# Pairing a minibinder with the exposed strand edges of SoxZ

An exposed strand edge poses a double chemical problem: its backbone needs hydrogen-bond partners, while the nonpolar side chains beside it need a cover that fits. This site on SoxZ, a thiosulfate oxidation carrier complex protein from Pseudomonadota, combined such edges with neighbouring loops.

Target sequence: MARPTRILVPKTAKKGEVIEIKTIINHHMETGFRRDDVGRVIPRDIITRFRCTFGGEVVFAMELFTGIAANPFIAFTTVATESGELAFEWEDQNGEVTRATATISVA

Starting minibinder, 86 residues: GDPVRLRLPGGDIVILRIPDVRKDADERPPAIVRFSFRHDGDLYEVALLLRFDDDDELYIAEIVVEVNGREVYRAVDVRLGQEDLQ

All structures and binding effects here came from computation, not experiment.

In the starting model, the binder's second strand paired with target A75 and T77, and its third with target A61 and E63. The loop between them hydrogen-bonded to target G67 and A69, while binder side chains covered target F60, M62 and F65. Each variant was compared with the template, meaning the best design up to that point. Mutations always refer to the binder.

## 1. R22->M + V33->M

With R22->M + V33->M introduced, predicted affinity held steady. In the binder loop, R22 had hydrogen-bonded to the backbone of target H28 and M29 and rested against T31. Methionine lost those contacts but kept the backbone bond to target G67. On the third strand, M33 reached target F65 as well as M62. A loss and a gain may have cancelled, but neither mutation was tested alone. The template stayed unchanged.

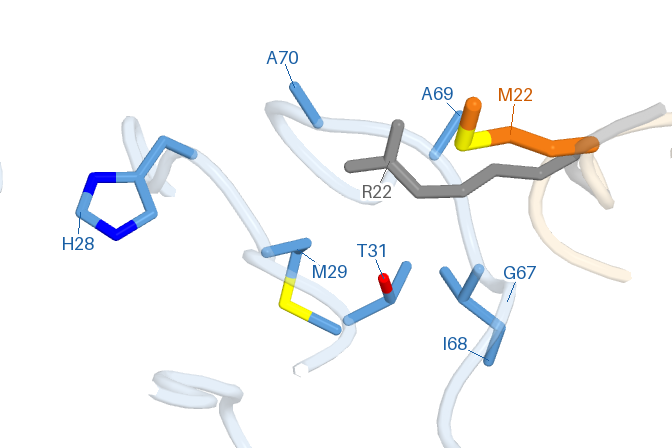
R22->M, with the old side chain gray, the new one orange, and target residues including H28, M29, T31 and G67 blue. These views use one predicted model apiece and draw its polar contacts as dashes; a bond that most other predictions lack is treated as absent in the text.

## 2. V21->F

Against the template, V21->F lost on predicted binding. The loop valine had only grazed target G67, I68 and A69, whereas phenylalanine settled against F65 and I68. Despite some gains elsewhere, binder L16, I32 and R34 lost their packing against target M62, F65 and E63, respectively. Accommodating the ring may have disturbed both strands.

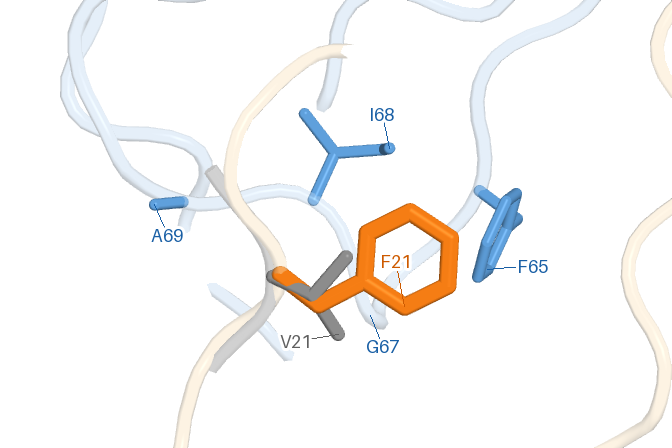
V21->F beside target F65, G67, I68 and A69.

## 3. I15->M

Carrying I15->M, the binder was predicted to be much like the template. Both side chains lay against target T77, and the second strand kept its backbone hydrogen bonds there. Those bonds need no particular side chain, which probably explained the tolerance.

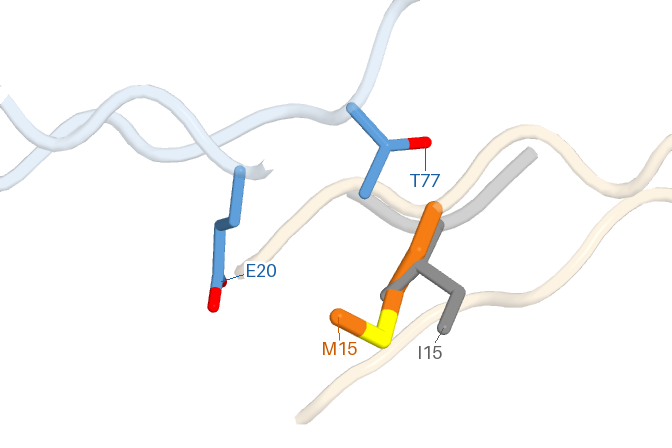
I15->M with target E20 and T77.

## 4. D20->I

For D20->I, the computed verdict was an impaired binder. This loop position kept its backbone bond to target A69 and added packing against it, but binder L16 lost contact with target M62. A bulky, beta-branched residue may have suited the loop's shape poorly.

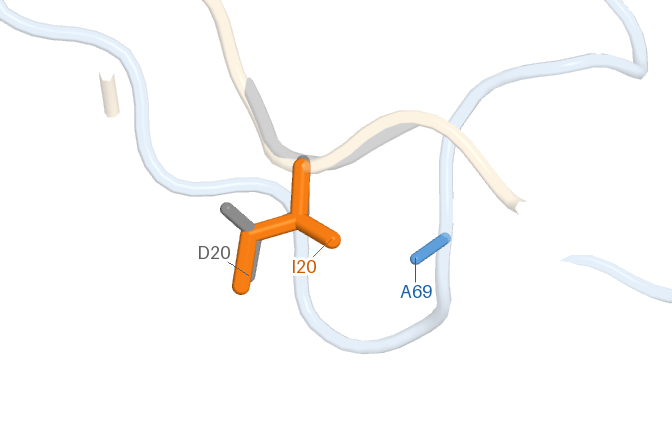
D20->I next to target A69.

## 5. R17->E + D20->A

Once R17->E + D20->A went in, modelled affinity stayed about level. On the second strand, R17's salt bridge to target E20 gave way to an encounter between like charges, although glutamate kept the backbone bond to target A75 and added packing on F73. Binder A20 still bonded to target A69. The preserved backbone pairing may have mattered more than charge.

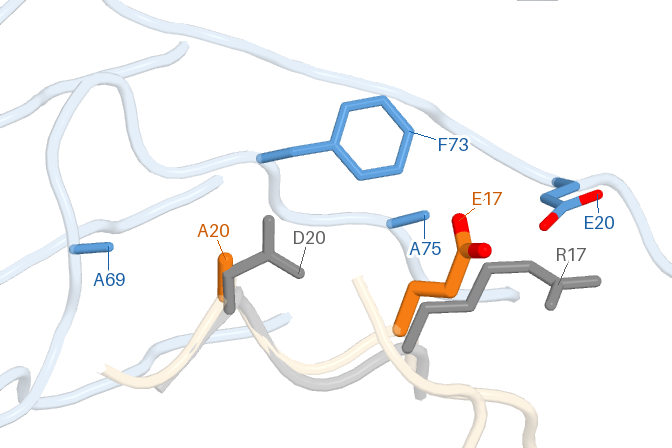
R17->E + D20->A with target E20, A69, F73 and A75.

## 6. E27->D

E27->D tied with the template on predicted binding. Neither acid made a lasting target contact from this loop position, so shortening the side chain had little to disrupt. Binder P29 picked up a contact with target F33, without evident benefit.

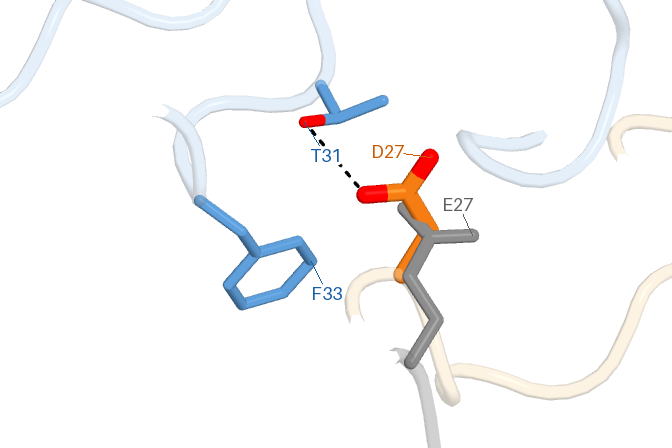
E27->D with target T31 and F33.

## 7. R17->F

The binder bearing R17->F was expected to bind about as well as the template. The ring leaned on target E20 and A75, giving up both the salt bridge and the backbone bond to A75. Position 17 therefore looked permissive, perhaps because the surrounding strand pairing was sufficient.

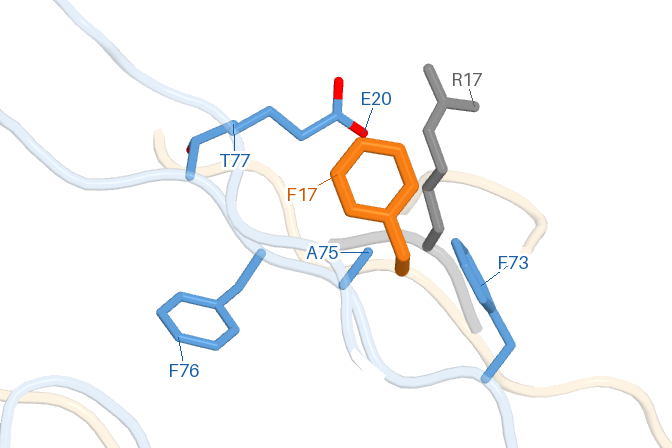
R17->F among target E20, F73, A75, F76 and T77.

## 8. F37->L

The prediction for F37->L was a severely impaired binder. On the third strand, F37 had rested against target F60. With leucine, the binder could not be placed reliably on the target, so no new contacts could be interpreted. A smaller aliphatic side chain plausibly failed to replace the ring, either against F60 or within the binder's own fold.

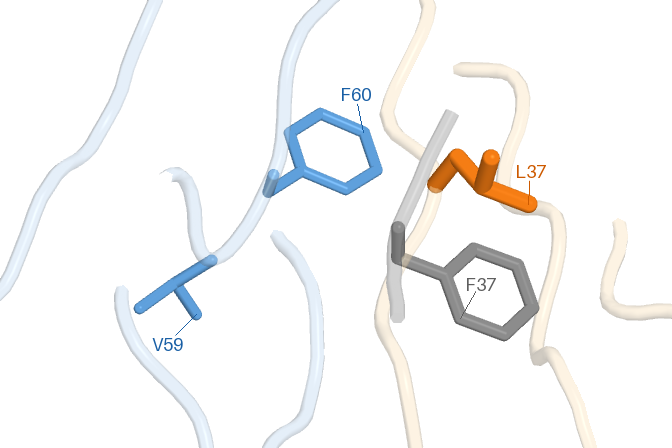
F37->L, with the variant laid onto the earlier design's pose, beside target V59 and F60.

## 9. L16->F

With L16->F in place, computed affinity was essentially unchanged. This second-strand residue stayed on target F60 and exchanged target M62 for F76. Trading one nonpolar neighbour for another apparently brought no net advantage, and the starting design remained the template.

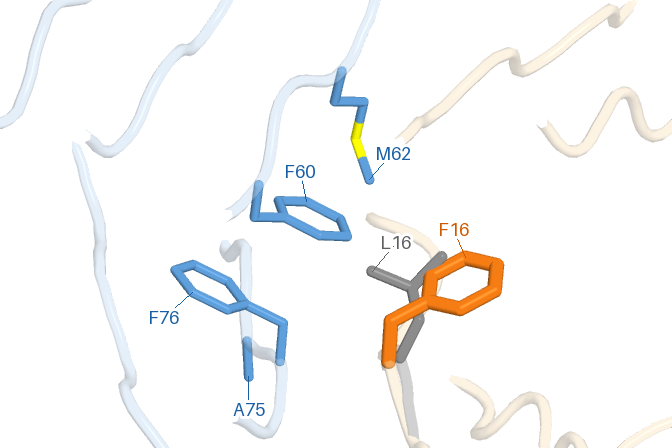
L16->F with target F60, M62, A75 and F76.

## 10. P29->E

Compared with the template, P29->E won on predicted binding. The loop proline had no persistent target contact, while glutamate hydrogen-bonded to target T66 and packed against it. Binder A31 and V33 also took over from I32 on target F65. A carboxylate is a good acceptor for a polar loop residue, though removing proline may also have let the backbone settle differently. This variant became the template.

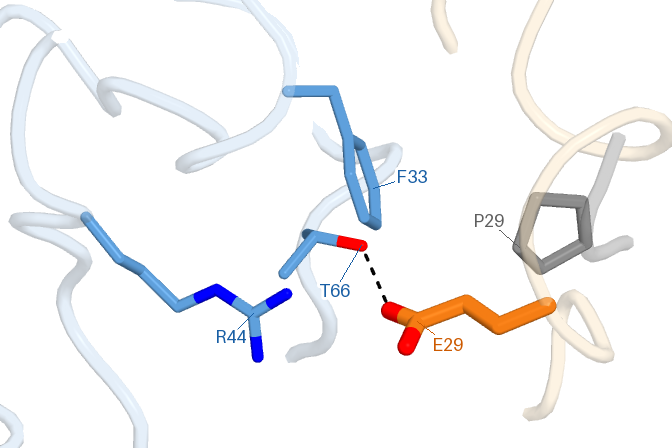
P29->E with target F33, R44 and T66.

## 11. F37->Y

Carrying F37->Y, the design was predicted to be a weaker binder than the template. Tyrosine lost the packing on target F60 and found no stable replacement. Contacts shifted along the second strand too, and binder R17 lost its salt bridge to target E20. The added hydroxyl may have been hard to accommodate in nonpolar surroundings. Together with the leucine result, this suggested that both shape and polarity mattered here.

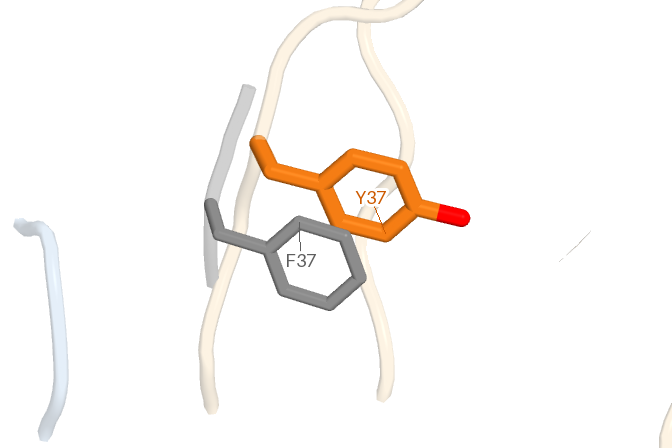
F37->Y, with the old binder laid onto the new pose and no target residue close enough to draw.

## 12. F35->W

The modelled verdict on F35->W was impaired binding. From the third strand, F35 had covered target F60 and M62. Tryptophan kept F60 and hydrogen-bonded to the backbone of target T77, but left M62. Binder E29 also lost its bond to target T66, and binder V33 its contact with target F65. The larger ring probably shifted the binder at a cost that its new contacts could not repay.

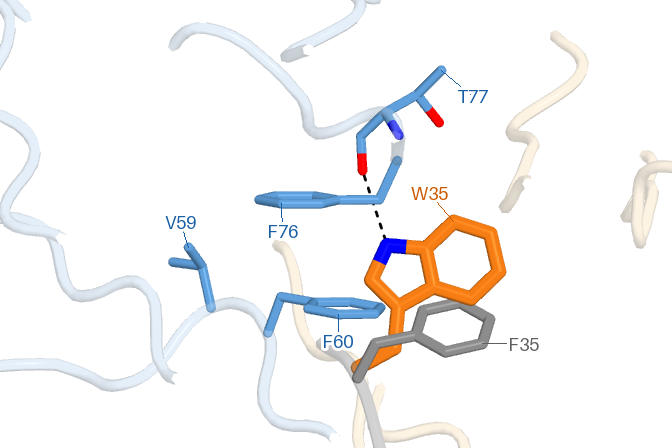
F35->W, with the old binder laid onto the new pose, near target V59, F60, F76 and T77.

## 13. D84->L

After D84->L was introduced, predicted affinity rose. Neither residue held a contact with the target from this loop near the binder's C-terminus, so the contacts did not explain the gain. The mutation joined P29->E in the template.

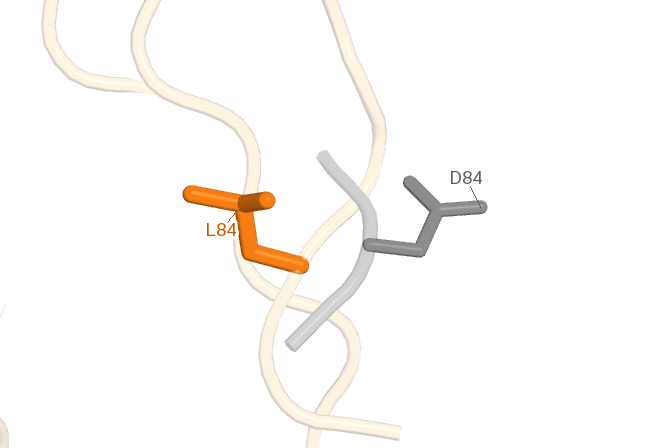
D84->L, with no target residue near enough to be shown.

## 14. L16->V + V33->L

Against the template, L16->V + V33->L came out ahead on computed binding. The smaller V16 still touched target F60, and the longer L33 still covered target M62 and F65. Some packing shifted elsewhere, and binder R38 gained a backbone bond to target V59, extending the third strand's pairing. Redistributing bulk may have seated the strands better, but neither mutation could be credited alone. Both were carried forward.

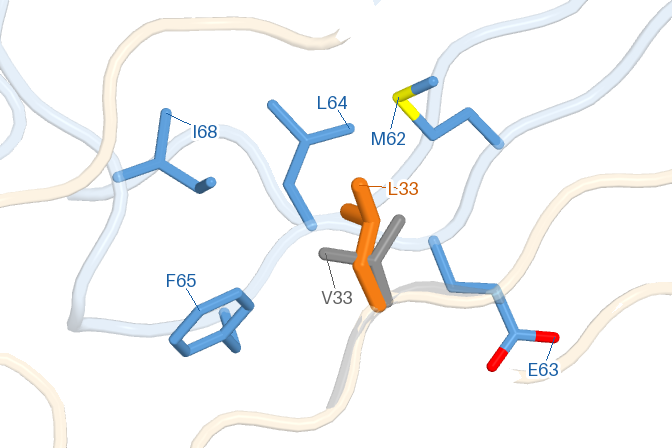
V33->L with target M62, E63, L64, F65 and I68.

## 15. R17->K + I32->L

With R17->K + I32->L, the binder was predicted to match the template. Lysine preserved the positive charge, the salt bridge to target E20 and the backbone bond to A75, though not the packing on F73. On the third strand, either residue at position 32 only brushed target F65. These conservative mutations were not kept.

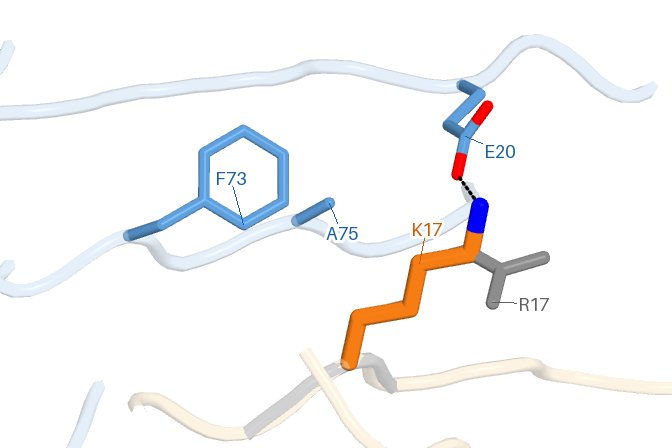
R17->K beside target E20, F73 and A75.

## 16. R34->N

For R34->N, the prediction was an equivalent binder. This third-strand position retained its backbone bond and packing with target E63, and asparagine added another hydrogen bond to it. Such polar bonds compete with water, which might explain why the template was not displaced.

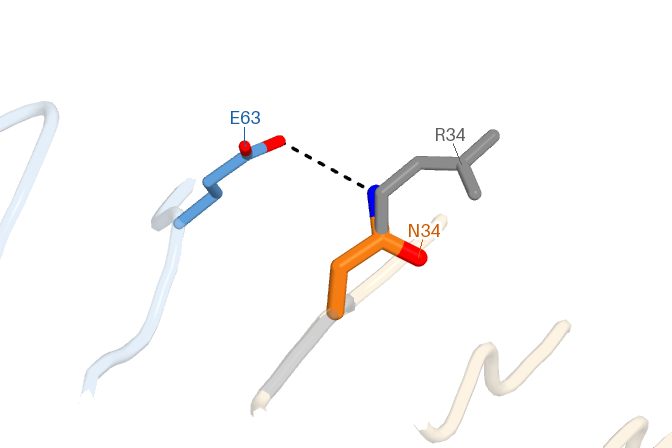
R34->N next to target E63.

## 17. D2->N + Q82->E

With D2->N + Q82->E introduced, expected affinity held level. The pair removed a negative charge from the first strand and added one to a loop near the C-terminus. Neither position engaged the target consistently, before or after, and the template was retained.

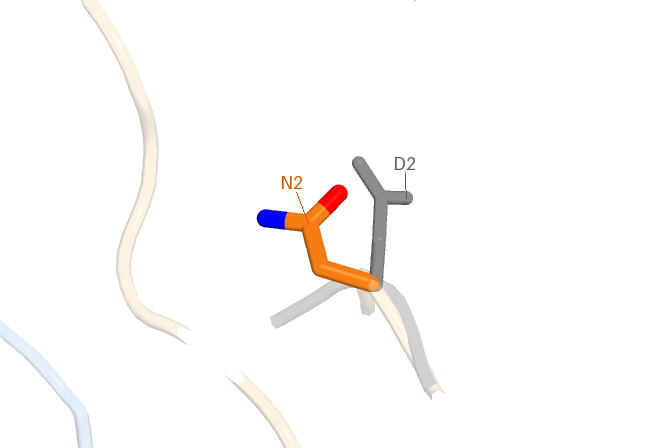
D2->N, with no target residue within drawing range.

## The best design and what SoxZ wants

The best design was variant 14, carrying L16->V + P29->E + V33->L + D84->L. It ranked far above the start in predicted binding, with a confidently modelled interface.

Final sequence: GDPVRLRLPGGDIVIVRIPDVRKDADEREPAILRFSFRHDGDLYEVALLLRFDDDDELYIAEIVVEVNGREVYRAVDVRLGQELLQ

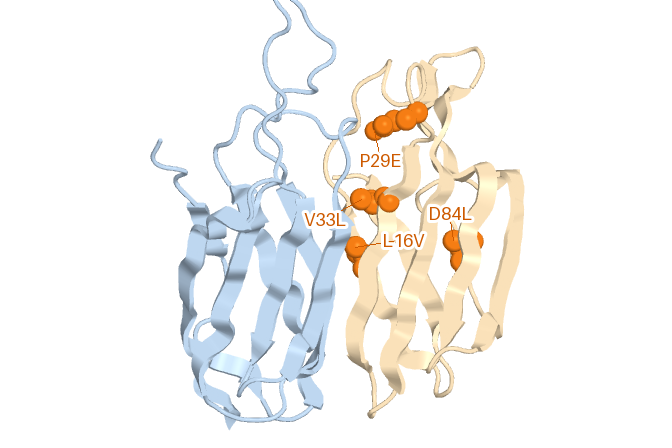
The whole final complex, with the target pale blue, the binder pale orange and side chains that differ from the start as orange spheres.

The predictions favored backbone pairing along both strand edges: binder positions 15 and 17 with target T77 and A75, and positions 34, 36 and 38 with target E63, A61 and V59. Loop positions 20 and 22 added backbone bonds to target A69 and G67. Positions 15, 17 and 34 tolerated the side chains tried, and the salt bridge to target E20 appeared dispensable.

Over target F60, M62 and F65, the models favored well-fitted nonpolar side chains: valine at binder position 16 together with leucine at 33, and phenylalanine at 35 and 37. F37 outperformed both replacements, although it was not among the final model's steady contacts. Glutamate at 29, facing target T66, was also favored, as was leucine at 84 for unexplained reasons.

The predictions argued against leucine or tyrosine at 37, tryptophan at 35, isoleucine at 20 and phenylalanine at 21. Several of these made new contacts while disrupting existing ones, so an added contact alone was a poor guide to a better design.